# Designing a minibinder for a Micrococcaceae ATP-binding protein

How does a small protein grip a surface where oily side chains sit among charged ones? That is the problem posed by this mostly helical site on an ATP-binding protein from Micrococcaceae. Covering its methionines and leucines can release ordered water, but covering the nearby acids and arginines carries a cost unless they find polar partners.

The target sequence, which may be a single domain, is: MTEMVARRGYRGESVPEAIEAVHTELDSLWEDADFVPEMDRMTFTTAVIEAASNIVQHAEPVAEAPVELGVDISVWSTRLVARVTAFNAKEPFASPPETGLPDDDSESGRGLALIEALVTTVTFERQDATNTWILTRNSTSAA

The starting binder, 66 residues long, is: PDLSGFSEDEQIFFYVFMIRYEDYIREKAKGNHSEGMRKLLKEEEKLLRKMKPFLIKVFKRAAENQ

The binder meets the site with two helices. Each mutant is built on the running best and compared with it. All structures and binding outcomes here come from computation, and none is measured.

## F13I

How does F13I affect binding? Unfavourably: predicted binding suffers.

F13, on the binder's first helix, rests against the target's M39, M42 and T43. With isoleucine there, the binder has no reliably predicted placement. A smaller, branched side chain probably cannot fill the space that the ring occupies. The starting design remains the running best.

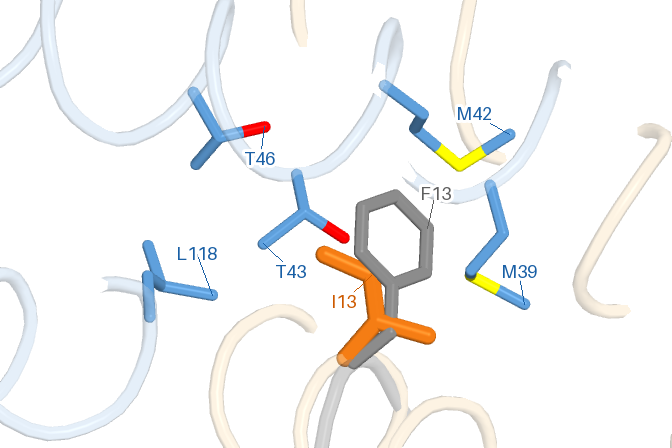
F13I beside the target's M39, M42, T43, T46 and L118, with the old side chain gray, the new one orange and target residues blue. Dashes in these pictures mark polar contacts in a single prediction; the text follows the consensus of the predictions, so the two can differ.

## D9E

Does D9E weaken binding? No, it is predicted to strengthen it greatly.

On the first helix, either acid forms a salt bridge with the target's R137 and lies near its like-charged D40. Glutamate gives up contact with the target's M39, while binder M51 gains contact with target M42. These small shifts do not explain so large a gain. D9E is carried forward.

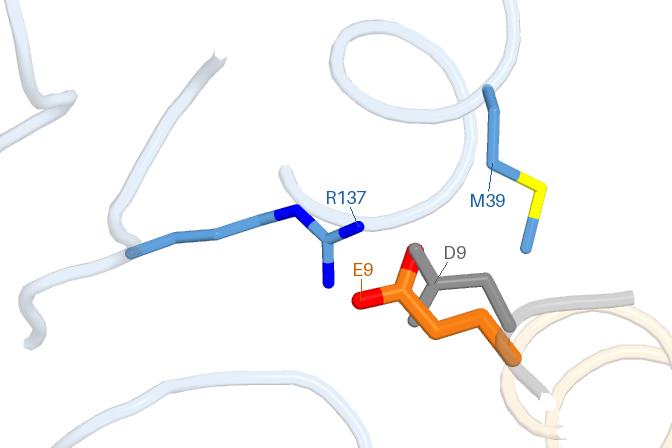
D9E with the target's M39 and R137.

## G36K/K50R

What is the predicted effect of G36K/K50R? Positive.

Both sit on the second helix. G36 only grazes the target's P16, whereas lysine lies against P16 and V56 and hydrogen-bonds to the V56 backbone. R50 keeps the salt bridge to target D27 and trades a hydrogen bond with target H23 for packing, as binder L47 leaves that histidine. Lysine's added reach plausibly helps, though neither mutation is tested alone. Both join the running best.

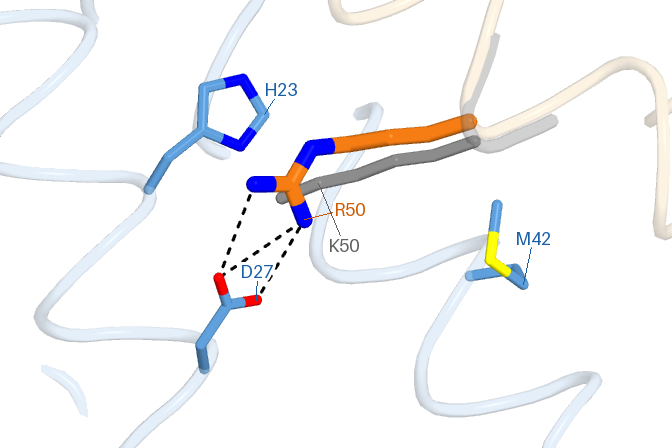
K50R with the target's H23, D27 and M42.

## E22N

What does E22N do to binding? Predicted binding suffers badly.

Neither glutamate nor asparagine makes lasting contact with the target from this first-helix position, so contacts do not explain the loss. Asparagine is a poorer helix former, which might unsettle the binder itself. E22 stays.

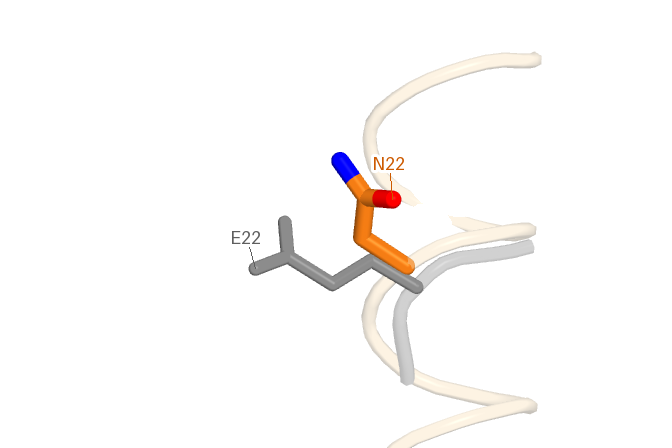
E22N, with no target residue near enough to draw.

## N32G/E43Q/E44A

Does N32G/E43Q/E44A weaken binding? Yes, the prediction is much weaker.

Of the three original residues, only second-helix E43 engages the target, touching its I19 and sitting near its E20. Loop residue N32 and second-helix E44 have no consistent partner. The mutant cannot be placed with confidence, leaving the responsible mutation unclear, and it is dropped.

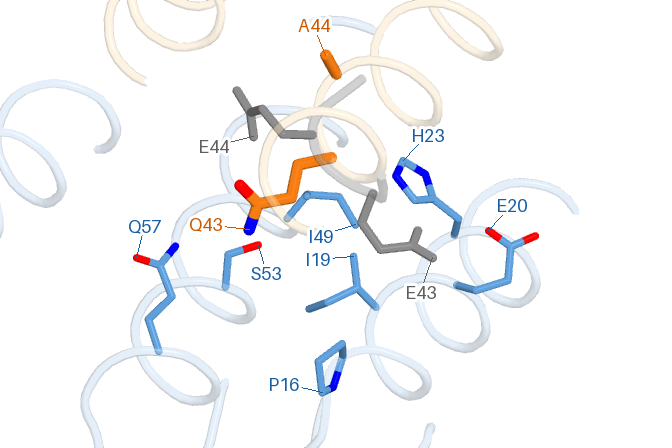
E43Q and E44A laid onto the earlier design's pose, with the target's P16, I19, E20, H23, I49, S53 and Q57.

## I12T/I19T/K46F

How does I12T/I19T/K46F affect modelled binding? Negatively, and by a wide margin.

On the first helix, I12 and I19 touch the target's A117 and L114, respectively. The threonines lose both contacts, with T19 merely brushing target M42. On the second helix, F46 forfeits the salt bridge to target E20. The binder shifts, and its F13, K36 and L47 also lose contacts. Reduced hydrophobic packing may contribute. The running best is unchanged.

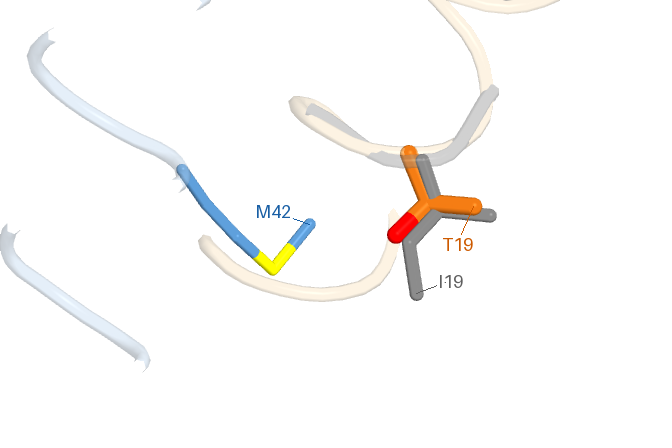
I19T near the target's M42, with the old binder laid onto the new pose.

## F6L/I12T/K46Y

How does binding respond to F6L/I12T/K46Y? Favourably: it is predicted to improve.

Loop position 6 has no regular target contact before or after, and T12 this time holds on to target A117. Y46 exchanges the salt bridge with target E20 for packing against target H23, a reasonable partner for an aromatic ring. Binder R50 switches to hydrogen-bonding with that histidine, and binder E10 meets target M39.

All three mutations are kept, with no way to divide the credit. Since I12T is tolerated here, it probably does not explain the previous loss alone.

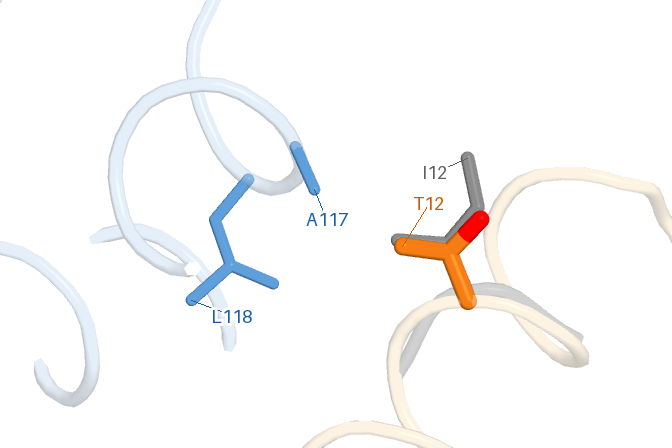
I12T with the target's A117 and L118.

## E10F/E43R/Y46K

Does E10F/E43R/Y46K weaken binding? Yes, computed binding falls sharply.

On the first helix, F10 hardly reaches the target's M39, which glutamate lay against. R43 retains contact with target I19 and E20, while K46 leaves target H23 to restore the E20 salt bridge. Binder I19 also loses target R110. Seemingly better charge matching is not enough here, and the mutant is discarded.

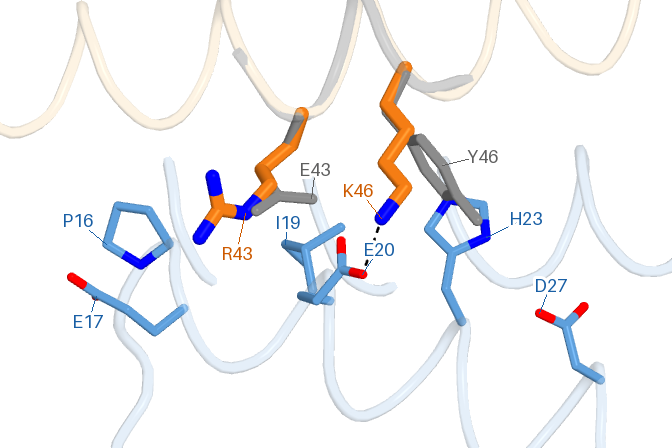
E43R and Y46K with the target's P16, E17, I19, E20, H23 and D27.

## D23N/L40H/R50H

What word sums up the predicted effect of D23N/L40H/R50H? Negative, strongly so.

First-helix D23 pairs with the target's R110. On the second helix, L40 covers target P16 and Q57, and R50 engages target H23 and D27. Asparagine and mostly neutral histidine are poor substitutes in salt bridges, and H40 is more polar than leucine. Any of these could explain why no dependable binding arrangement emerges. None is kept.

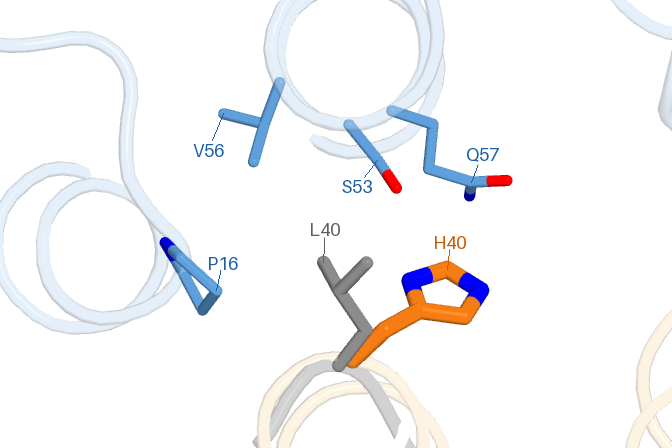
L40H laid onto the earlier design's pose, with the target's P16, S53, V56 and Q57.

## E10D/F13G/R26L

What happens to binding with E10D/F13G/R26L? It is expected to suffer greatly.

These first-helix mutations shorten E10, which touches the target's M39, and remove the ring covering target M39, M42 and T43. R26 has no stable partner to lose. The mutant's placement is uncertain. Losing the ring is a likely cause, given F13I, and glycine may also loosen the helix. The running best stands.

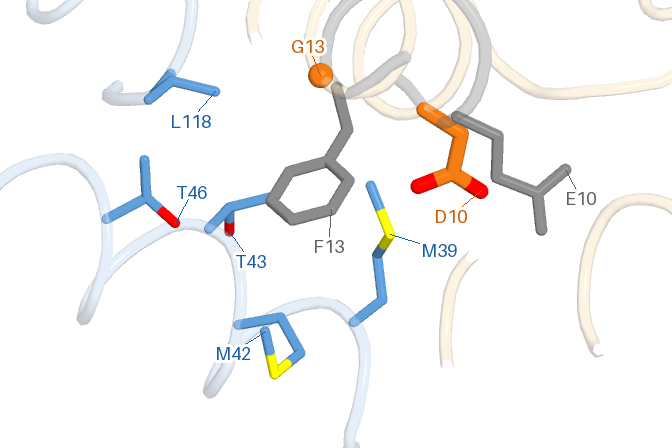
F13G and E10D laid onto the earlier design's pose, with the target's M39, M42, T43, T46 and L118.

## E9I/E43Y/R50N

Does E9I/E43Y/R50N weaken binding? Yes, severely, according to the prediction.

I9 nestles against the target's M39, T43 and R137, and Y43 adds a hydrogen bond to target H23. However, the salt bridges from E9 to target R137 and from R50 to target D27 disappear, and binder E10, Y46 and M51 lose packing. The new contacts apparently cannot repay those losses, so the mutant is set aside.

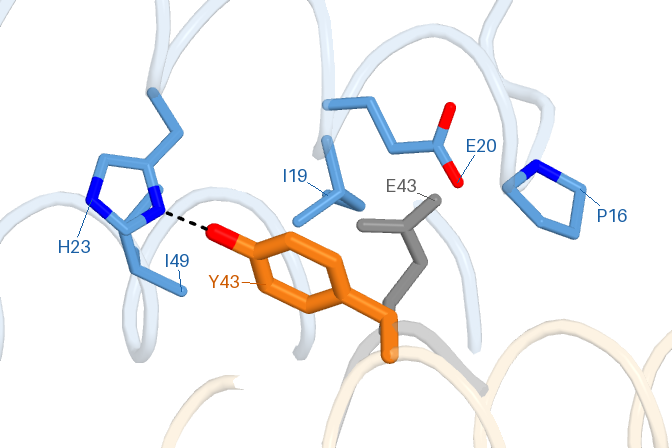
E43Y with the target's P16, I19, E20, H23 and I49.

## K36E/R50K/I56E

What is the computed effect of K36E/R50K/I56E? Neutral.

E36 still touches the target's P16 but loses the packing and hydrogen bond to target V56. K50 preserves the salt bridge to target D27 without bonding to target H23, which binder L47 now contacts. Binder position 56, also on the second helix, remains unengaged. The lost hydrogen bonds seem dispensable in this combination, but the running best stays.

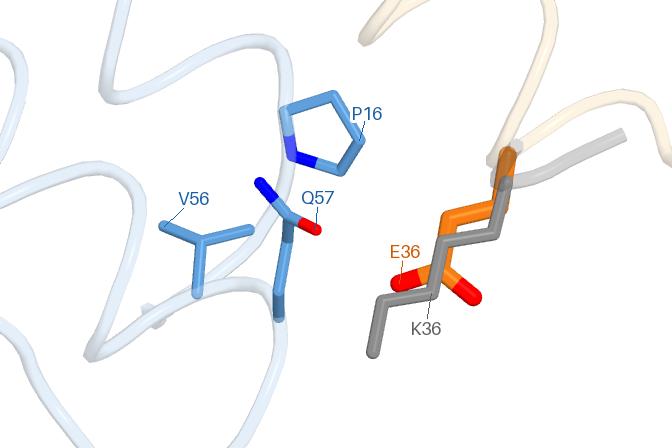
K36E with the target's P16, V56 and Q57.

## R20M/E43Q/P53A

How does R20M/E43Q/P53A change binding? For the better: modelled binding improves.

On the first helix, M20 trades a salt bridge with target E50 for packing against target T46. Q43 keeps its contacts with target I19 and E20 while removing a negative charge beside that acid. Position 53 makes no persistent contact, though replacing proline may steady the second helix. Binder V16 and M37 gain target L114 and Q57, respectively, while binder E44 ends up near the like-charged target E50.

Any of the three mutations could be responsible, and all are carried forward.

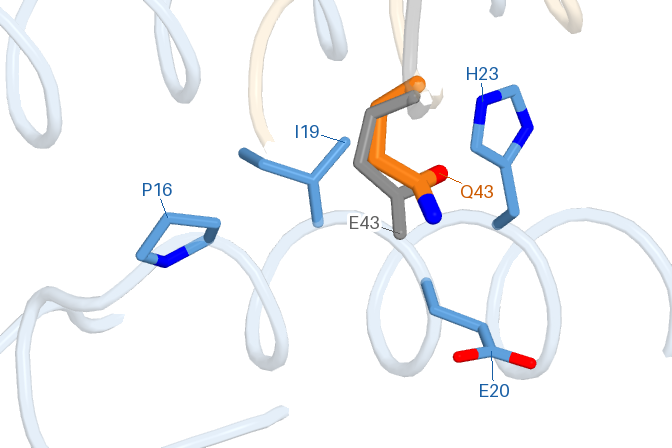
E43Q with the target's P16, I19, E20 and H23.

## I19W

Does I19W weaken binding? No, predicted binding looks unaffected.

The binder's I19 touches the target's L114, and tryptophan extends that contact to R110 and A113. Binder M20 also reaches L114, and binder K36 hydrogen-bonds to the backbone of target Q57. There seems to be room for bulk here but little reward, so I19 stays.

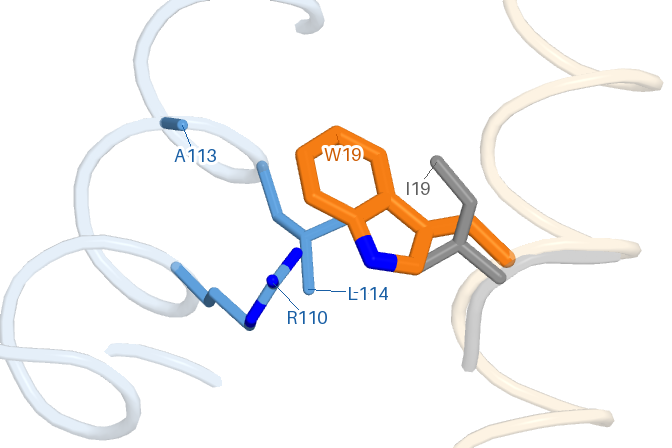
I19W with the target's R110, A113 and L114.

## F13V/K39L/F54V

What is the effect of F13V/K39L/F54V, briefly? Very negative for predicted binding.

F13 and second-helix F54 both lean on the target's M39 and M42, while binder K39 touches target P16 and pairs with target E17. None of the replacements holds a contact, and the binder adopts a different pose. Valines are probably too small to cover the methionines, although the lost salt bridge may matter too. The mutant is dropped.

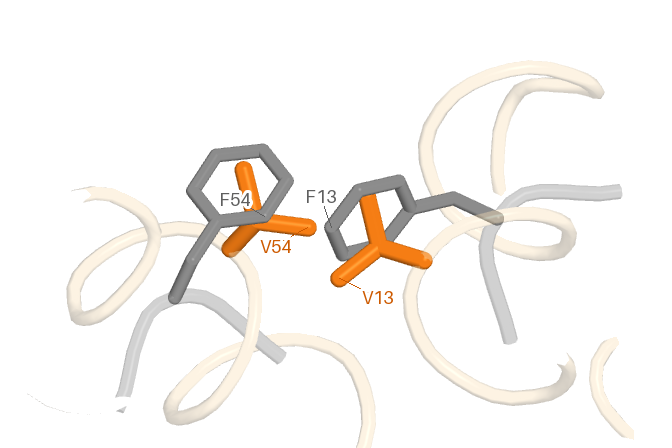
F13V and F54V, with the old binder laid onto the new pose and no target residue near enough to draw.

## R26E/E44D/F54W

How does binding fare with R26E/E44D/F54W? It is predicted to be essentially unaltered.

W54 covers the target's E38, M39 and M42 just as phenylalanine does, suggesting that either ring serves. D44 no longer sits by target E50 and only skims target S53, while position 26 stays unengaged. The running best is retained.

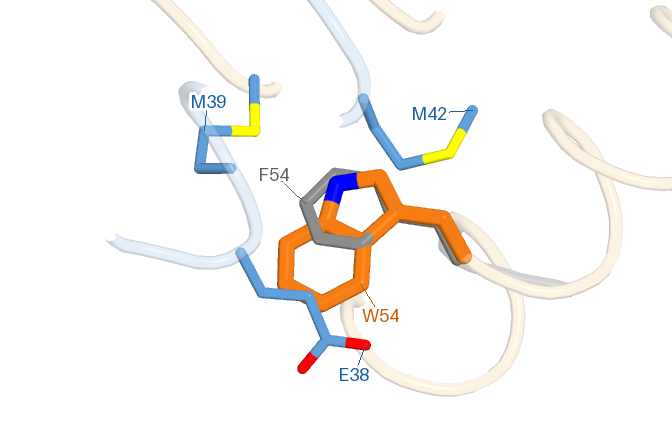
F54W with the target's E38, M39 and M42.

## E9D/F14Y

Does E9D/F14Y weaken binding? No, computed binding looks about the same.

D9 keeps the salt bridge with the target's R137, and neither ring at first-helix position 14 settles against the target. This reverses D9E without undoing its large gain, so glutamate's advantage may depend on the surrounding sequence, or Y14 may compensate. Neither mutation is adopted.

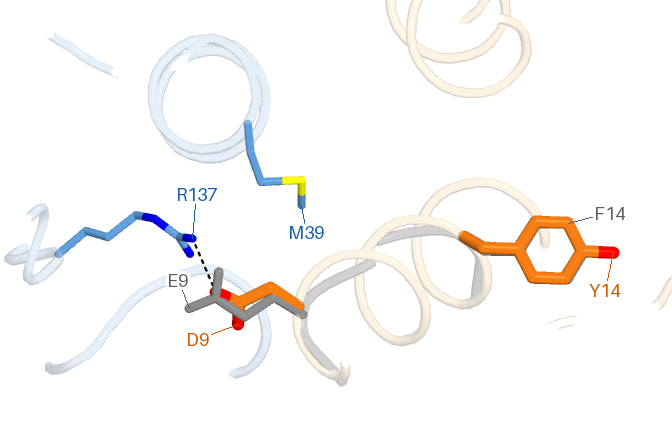
E9D and F14Y with the target's M39 and R137.

## What the target wants

The overall best design carries F6L/D9E/I12T/R20M/G36K/E43Q/K46Y/K50R/P53A. It has a confidently modelled interface and is predicted to bind far better than the start.

Its sequence is: PDLSGLSEEEQTFFYVFMIMYEDYIREKAKGNHSEKMRKLLKQEEYLLRRMKAFLIKVFKRAAENQ

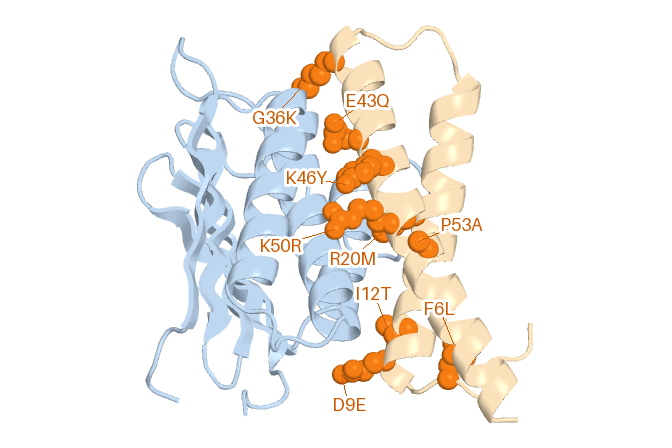
The final complex, with the target pale blue, the binder pale orange and side chains that differ from the start as orange spheres.

The predictions favour aromatic rings at binder positions 13 and 54, over the target's M39 and M42. The evidence is most direct for F13, while position 54 appears to accept tryptophan too. Binder V16, I19, M20, L40, L47 and M51 extend the hydrophobic surface.

Around that surface, the favoured designs keep acids at 9 and 23 for the target's R137 and R110, and bases at 39, 50 and 57 for its E17, D27 and E38. Neutral Q43 and aromatic Y46 appear to suit the patch around target E20 and H23, though both arrive with other mutations.

The predictions argue against shrinking F13 or putting asparagine at 22. More tentatively, they discourage a small polar residue at binder position 19 and removing the charges at 9, 23, 39 or 50.